Substitutions in an antibody Fv against a phage protein

The antibody covers a largely helical surface of its target, a phage protein. Acidic side chains lie among leucines, tyrosines and polar residues along this face, which ends in a loop near the C terminus. The heavy chain covers most of the site, and the light chain sits by the terminal loop.

Target sequence: MATQKQVEYVMSLQEQLELEDCEKYTDEQIKAMSHKEVSNVIENYKTSIRNEELYDECMSFGLPNC

Starting Fv sequence: VH: QVQLVQSGAEVKKPGSSVKVSCKASGGILSVFPHSWVRQAPGQGLEWMGWIFPRRRDTNYAQKFQGRVIITADESSNTAYMELNSLKSEDTAVYYCAKHELFEVEDDNGRYYTYTFIWGQGTMVTVSS VL: DIVLTQTPLSLPVSLGDQASISCRSSQSFLYSNGYNTVHWYLQKPGQSPKLLIYKNSLLESGVPDRFSGSGSGTDFTLKISRVEAEDLGVYFCSQAPEPLTTTFGAGTKLELK

Predicted starting complex, target first:
Amino acid sequence: MATQKQVEYVMSLQEQLELEDCEKYTDEQIKAMSHKEVSNVIENYKTSIRNEELYDECMSFGLPNC
Amino acid sequence: QVQLVQSGAEVKKPGSSVKVSCKASGGILSVFPHSWVRQAPGQGLEWMGWIFPRRRDTNYAQKFQGRVIITADESSNTAYMELNSLKSEDTAVYYCAKHELFEVEDDNGRYYTYTFIWGQGTMVTVSS
Amino acid sequence: DIVLTQTPLSLPVSLGDQASISCRSSQSFLYSNGYNTVHWYLQKPGQSPKLLIYKNSLLESGVPDRFSGSGSGTDFTLKISRVEAEDLGVYFCSQAPEPLTTTFGAGTKLELK
């Protein structure tokens, strides 16, 4: 099951992504995840943050190879 | 990890409209751009447009401008493509695809590219 | 507008053959920092396209090393060192002519003789 550190990390990533309440997992939902499940959520969130940063750079700078 | 599951096949009459859904699982739809691509039987891939839901931004291929509407519903984690004024030439498999952006840095600087992660496709048949 | 020209449109092979598929872009100056980027997809019969090679030469996870990609400027190539039955299908190259837009080559059908 997810550790307390993993739960806190997921919660912080959800805040960093500025997710709507309907898009967030609750504490209880995260605690019920297996280690594999919570690890996958963390990786998906980190990838999402990265893609948002790249989108901002791409659309702000008008780079053609976006 | 991210999976895109599309709505089922549809049979439509000329002049009508179709709305295809694309539900994301294993990821948040709104924080990635998504495209719609179609493929007529025995033909190649034809890009229709993209949406970036969080940015409320869309772009349509000129061929489909005025006939296609691409939307997203963040609460259901689902994107939609609606194609109006259907003709028999619109018979195709319609795919949604998630963009996966990559930064490239080389001796000439930094630039960006992307690839697609595809849904399973939705057959839309337009027949009288 | 960018056009991607794939050759050949049909490539009949025997199992164990080498295969080479070409993708040529109509423009190189759209990407002003000097690097054109092509991606390759394989569509097996009855399936959606799957990413095979990205950024000209990088293999997607799970893709066998008998696949390779190369190219620069306007000319890009996908090679298969020894064709296997699971490699049969239609290969598409793609490029991004403008932010978040995409264009595809017409496809190359890899099929048995």

None of these antibodies has been made or assayed, so all structures and binding effects are predictions. Residues are numbered sequentially along each chain, not by an antibody scheme. Each variant is built on the best design so far and compared with it, beginning with the starting Fv.

1. Heavy-chain F32M is paired with light-chain S32I. The phenylalanine, in CDR-H1, rests against target T47, S48 and N51, while the serine, in CDR-L1, only grazes target P64. Computed binding is about the same, and neither substitution is kept. Of the phenylalanine's partners, methionine retains only N51, and isoleucine stays as peripheral as serine. The aromatic ring seems dispensable, at least in this pairing.

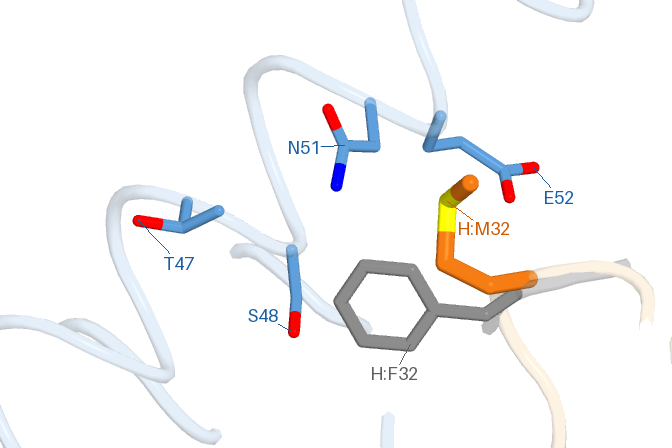
Heavy-chain F32M is shown with the old side chain in gray, the new one in orange, and target T47, S48, N51 and E52 in blue. Here and below, any dashes link polar atoms that lie close in one sampled model; some don't hold up in repeat predictions, and the text doesn't count them.

2. Heavy-chain E100L replaces a CDR-H3 glutamate that has no lasting contact with the target. The predicted effect is neutral, so glutamate stays. Leucine merely brushes target N51, probably burying too little surface to matter.

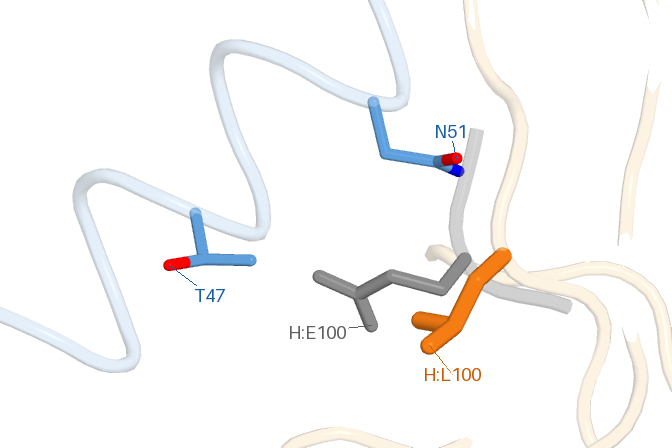
Heavy-chain E100L is shown with target T47 and N51.

3. Light-chain S32R puts a long, positive side chain in place of the serine at the edge of target P64. Computed binding hardly moves, and serine is retained. The arginine's position is uncertain, so no contact can be assigned to it.

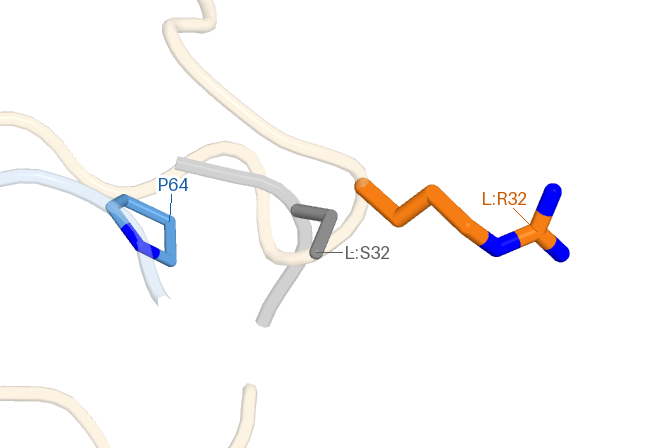
Light-chain S32R is shown with target P64.

4. Heavy-chain F52V and Y111F are made together. F52, in CDR-H2, lies against target Y55, and Y111, in CDR-H3, skims target L63. The variant is predicted to bind worse and is dropped. Neither new side chain can be placed reliably. A small valine may fail to replace the contact between aromatic rings, but the effects of the two substitutions cannot be separated.

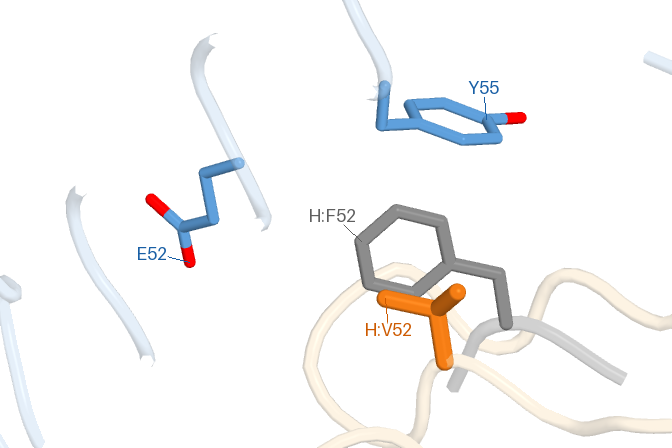
Heavy-chain F52V is shown with target E52 and Y55.

5. Heavy-chain R54K is combined with heavy-chain E103R. In CDR-H2, R54 hydrogen-bonds to the backbone of target L17 and E18 and forms a salt bridge with target E52. In CDR-H3, E103 pairs with target R50 and touches target L54, but lies near the like charge of target E57. Computed binding goes up sharply, and both substitutions are carried forward. K54 keeps the links to L17 and E52, while R103 stays against L54 and trades the R50 salt bridge for one with E57. Turning repulsion into attraction is a plausible source of the gain, although neither substitution is tested alone.

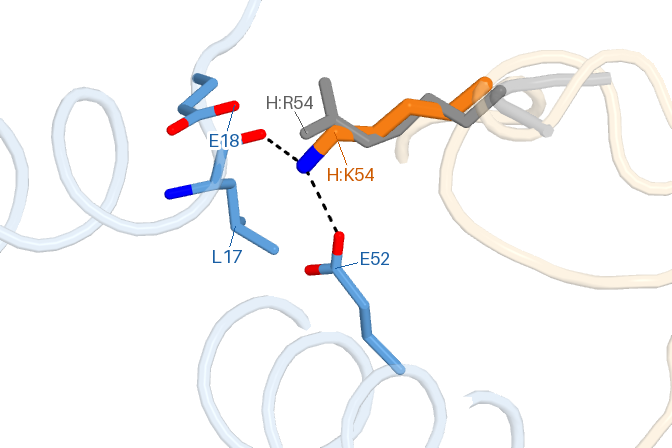
Heavy-chain R54K is shown with target L17, E18 and E52.

6. Heavy-chain R55K alters the next CDR-H2 residue, which forms salt bridges with target E52 and D56 and leans on target Y55. The predicted effect is positive, making this the best design so far. Lysine preserves those interactions and also fits against E52. Heavy-chain F52 and K54 settle against E52 too, and K54 gains a salt bridge with target E18. Lysine carries the same charge as arginine on a smaller head group, which may let the loop sit closer to this acidic patch.

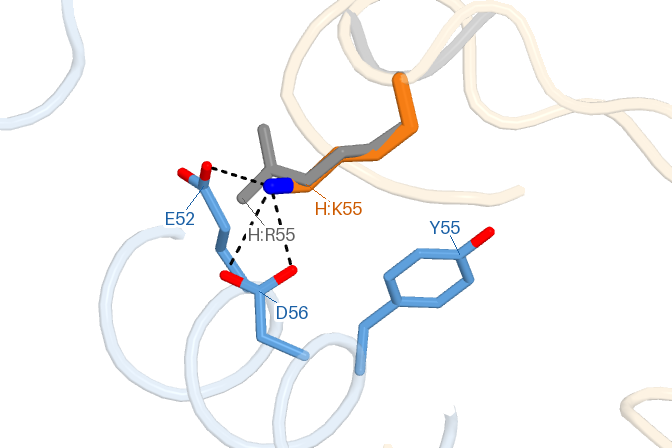
Heavy-chain R55K is shown with target E52, Y55 and D56.

7. Heavy-chain I28V shortens a CDR-H1 side chain that touches target L19 and E23. The variant is predicted to bind better, and valine is adopted. Its partners are the same, but contacts appear elsewhere: heavy-chain Q1 and V2 engage target N44, and heavy-chain H99 makes a backbone hydrogen bond with target N51. The smaller residue may allow the surrounding heavy chain to seat more closely on the helix.

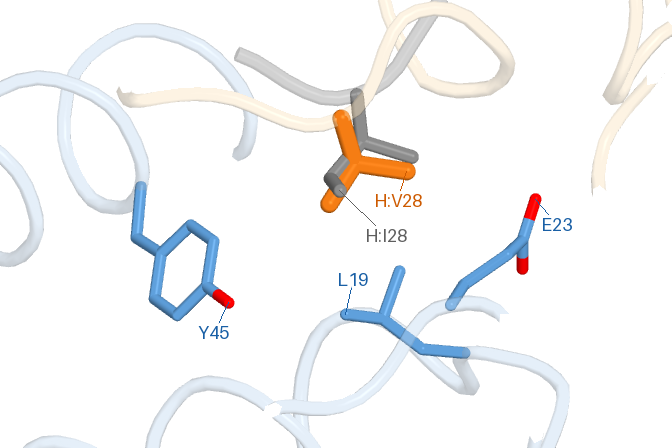
Heavy-chain I28V is shown with target L19, E23 and Y45.

8. Light-chain P99L replaces a CDR-L3 proline that rests on target M59. Computed binding is essentially unchanged, so proline remains. Leucine meets target Y55 and C58 instead, while light-chain P97 and E98 lose their packing against target N65 and Y55, respectively. The gains and losses appear to cancel.

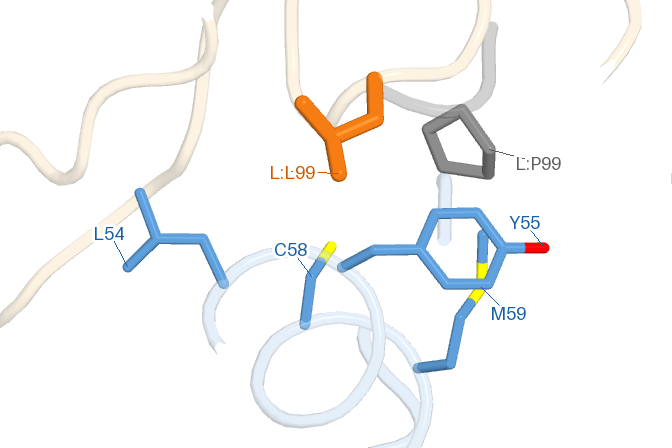
Light-chain P99L is shown with target L54, Y55, C58 and M59.

9. Heavy-chain Y111L removes an aromatic ring from CDR-H3 that now makes only glancing contact with target N65. Computed binding goes down, and tyrosine is kept. Leucine scarcely reaches target P64, and the backbone hydrogen bond between heavy-chain Y112 and target N65 disappears, along with some light-chain packing. The tyrosine may help shape its loop, though its own contacts do not explain the result.

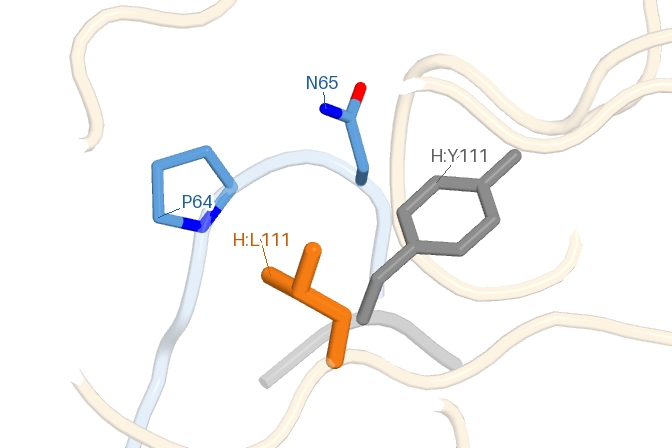
Heavy-chain Y111L is shown with target P64 and N65.

10. Heavy-chain V31L enlarges a CDR-H1 residue that sits against target L17 and S48. The predicted effect is strongly negative, and the variant is discarded. Leucine keeps both partners, reaches target L19 and adds a backbone hydrogen bond with target N51. However, heavy-chain V28 loses L19, and heavy-chain Q1 and V2 let go of target N44. The extra bulk probably gains its contacts by displacing its neighbors.

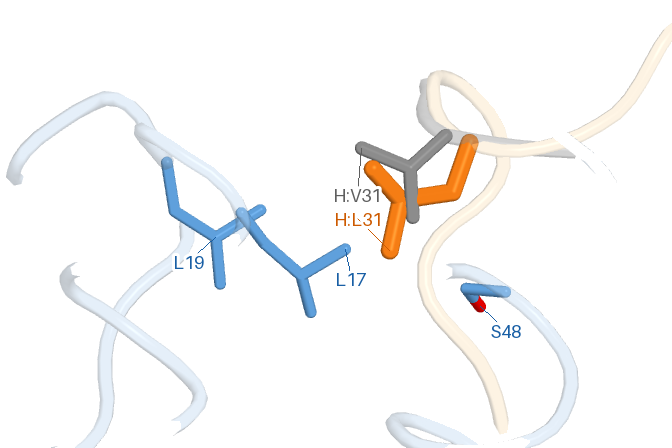
Heavy-chain V31L is shown with target L17, L19 and S48.

11. Heavy-chain E100L is tried again, in a design where the glutamate lightly touches target T47 and N51. This time the variant is predicted to bind worse, so it is set aside. Leucine makes the same faint contacts. Heavy-chain F32 settles onto the target helix, but the contacts that heavy-chain Q1, V2 and H99 gained in variant 7 are lost. The starting design did not have these to lose, which may explain why the substitution is neutral there.

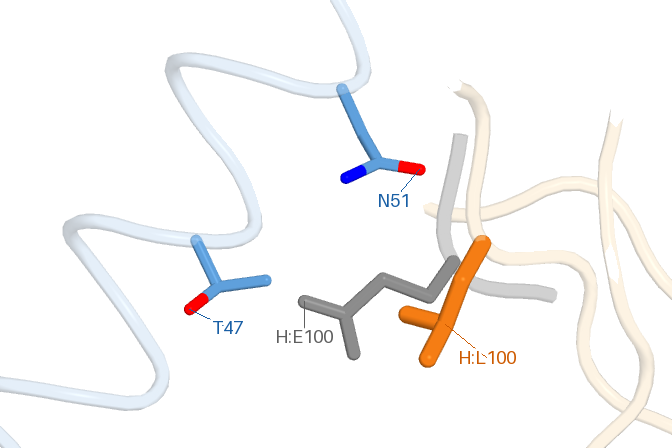
Heavy-chain E100L is shown with target T47 and N51.

12. Heavy-chain K98H changes a lysine at the base of CDR-H3, just within reach of target T47 and N51. Computed binding goes down, and lysine stays. Histidine has no persistent target contact, and light-chain E98 loses its backbone hydrogen bond with target N65. An indirect effect on loop shape is possible, but the contacts give no clear cause.

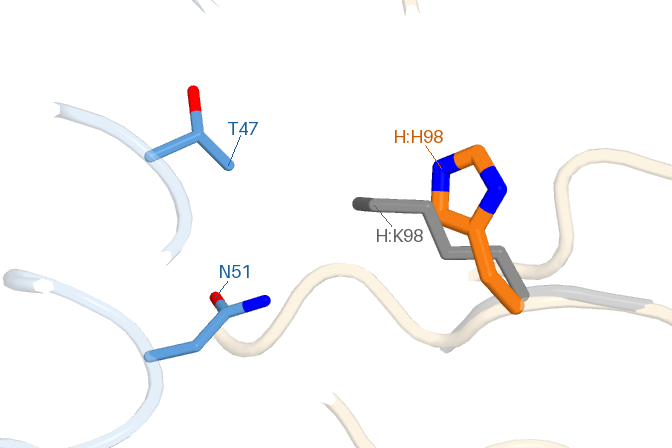
Heavy-chain K98H is shown with target T47 and N51.

13. Light-chain P97L replaces the CDR-L3 proline lying against target N65. Predicted binding holds level, and the substitution is not adopted. Leucine does not engage the target, and the backbone hydrogen bonds linking N65 to heavy-chain Y112 and light-chain E98 are lost. This suggests that contacts with N65 contribute little by themselves.

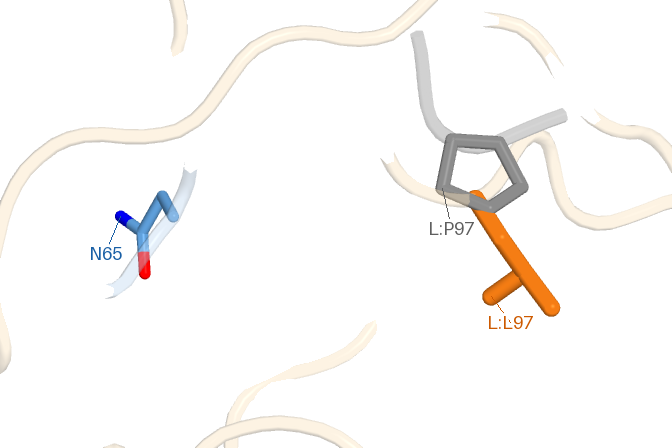
Light-chain P97L is shown with target N65.

14. Heavy-chain F102L exchanges a CDR-H3 phenylalanine that only brushes target L54. The predicted effect is negative, so phenylalanine is retained. Leucine touches L54 just as lightly, while light-chain P97 and E98 lose their contacts around target N65 and Y55. The ring may support the arrangement of the antibody's own loops.

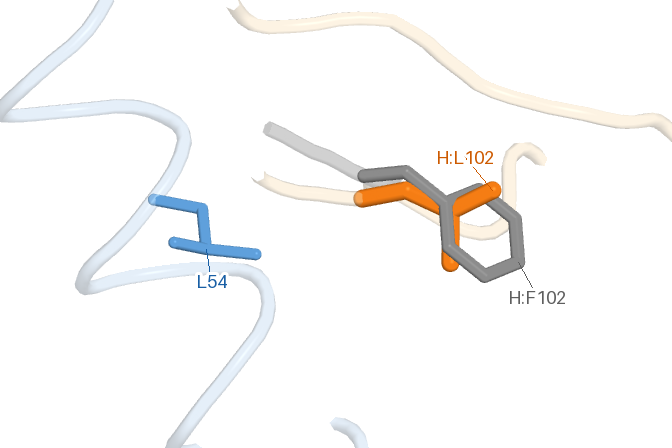
Heavy-chain F102L is shown with target L54.

15. Heavy-chain K54G removes the side chain that bridges to target E18 and E52 and hydrogen-bonds to the backbone of target L17. Computed binding goes down steeply, and the variant is rejected. Glycine makes no stable contact, and neighboring heavy-chain K55 loses its hold on E52. A long, positive side chain, whether lysine or arginine, appears to anchor this loop, and glycine's flexibility may add to the cost.

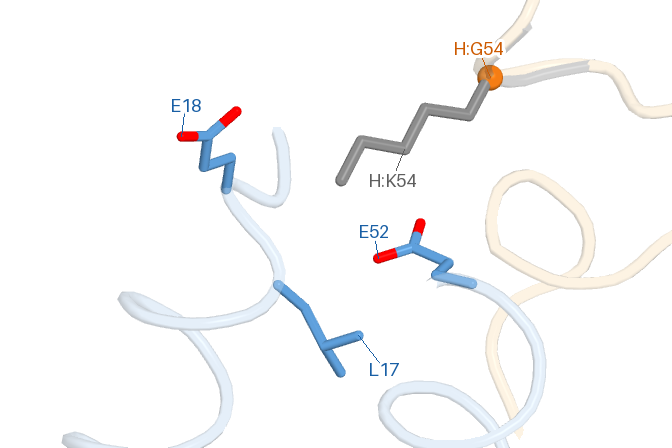
Heavy-chain K54G is shown with target L17, E18 and E52.

16. Light-chain F29L alters a CDR-L1 residue with no regular partner on the target. The variant is predicted to bind worse and is not carried forward. Leucine also stays clear of the target, but CDR-L3 contacts shift: light-chain L100 gains target Y55, while light-chain P97 and E98 disengage. The phenylalanine may brace the light-chain loops from within.

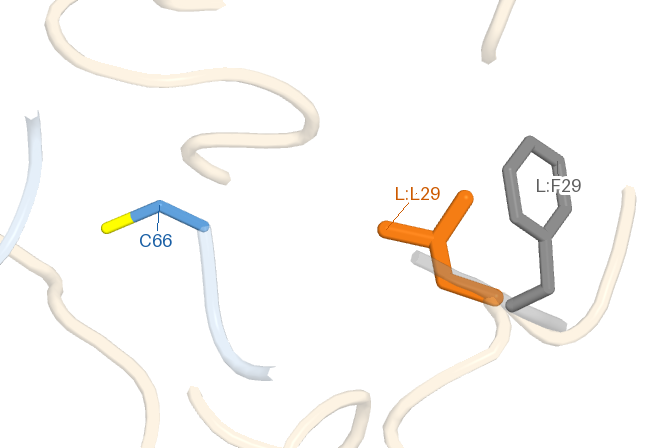
Light-chain F29L is shown with target C66.

17. Heavy-chain V31R puts a long, charged residue where valine meets target L17 and S48. The predicted effect is large and negative, so valine remains. Arginine hydrogen-bonds to the backbone of target L17 and E18, lies along target L19 and forms a salt bridge with target E23. Yet the S48 contact is gone, heavy-chain K54 loses its bridge to E18, and heavy-chain L101 loses a backbone hydrogen bond with target R50. As with leucine, a larger residue here seems to disturb more than it adds.

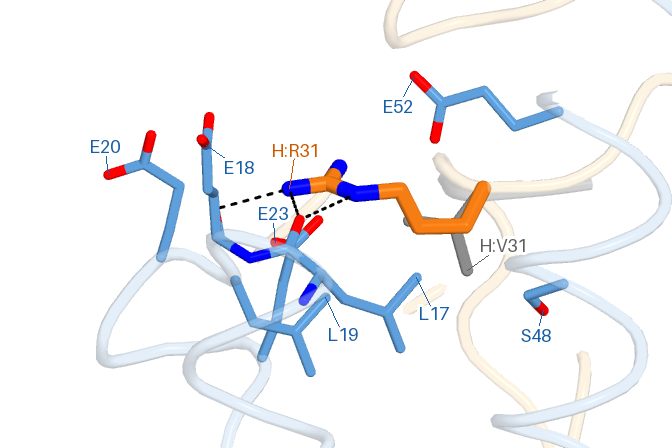
Heavy-chain V31R is shown with target L17, E18, L19, E23 and S48.

18. Heavy-chain S30K replaces a CDR-H1 serine that hydrogen-bonds to target E23. Computed binding goes down, and serine is kept. Lysine forms a salt bridge with E23, touches target L19 and bonds to the backbone of target E18. Meanwhile, heavy-chain framework residue E74 stops packing against E23 and is left near its like charge. That repulsion, together with the cost of ordering a flexible lysine, may outweigh the new interactions.

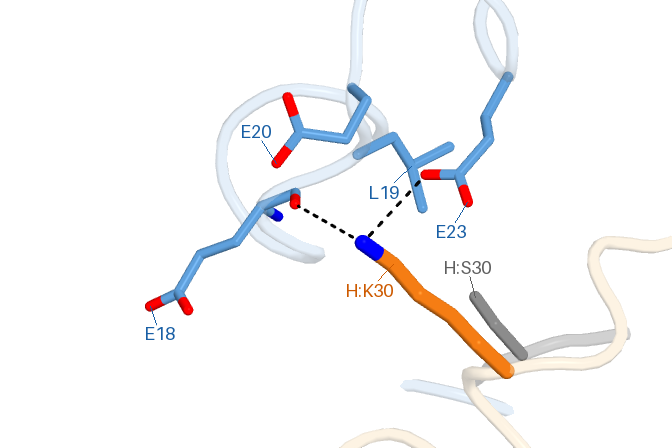
Heavy-chain S30K is shown with target E18, L19, E20 and E23.

The best design overall is variant 7, which carries heavy-chain I28V, R54K, R55K and E103R with an unchanged light chain. It is predicted to bind far better than the starting Fv, and its interface is modelled with confidence.

Final Fv sequence: VH: QVQLVQSGAEVKKPGSSVKVSCKASGGVLSVFPHSWVRQAPGQGLEWMGWIFPKKRDTNYAQKFQGRVIITADESSNTAYMELNSLKSEDTAVYYCAKHELFRVEDDNGRYYTYTFIWGQGTMVTVSS VL: DIVLTQTPLSLPVSLGDQASISCRSSQSFLYSNGYNTVHWYLQKPGQSPKLLIYKNSLLESGVPDRFSGSGSGTDFTLKISRVEAEDLGVYFCSQAPEPLTTTFGAGTKLELK

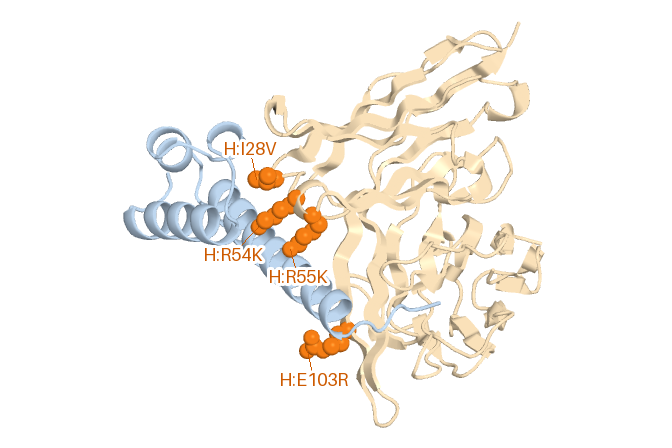
The final complex is shown with the target in pale blue, the binder in pale orange, and the side chains that differ from the start as orange spheres.

Against this target, the predictions favor well-placed positive charge. Lysines at heavy-chain 54 and 55 serve the acidic patch of target E18, E52 and D56, and arginine at heavy-chain 103, tested only alongside R54K, complements target E57. Around these charges, the favored design keeps heavy-chain F52, L101 and Y112 as nonpolar or aromatic cover for target L54, Y55 and C58. In CDR-H1 the predictions prefer small residues: valine at heavy-chain 28 and 31, against target L19 and L17, and serine at heavy-chain 30 to hydrogen-bond with target E23.

The largest predicted penalties come from enlarging heavy-chain 31 or removing the side chain at heavy-chain 54. Added positive charge at heavy-chain 30 or 31 is disfavored even though it forms a salt bridge. Heavy-chain K98, E100, F102 and Y111 and light-chain F29 are best preserved despite having little or no target contact, whereas the substitutions tried at light-chain 32, 97 and 99 make little predicted difference. Overall, the predictions favor side chains that match the target's charge while leaving their neighbors' contacts in place.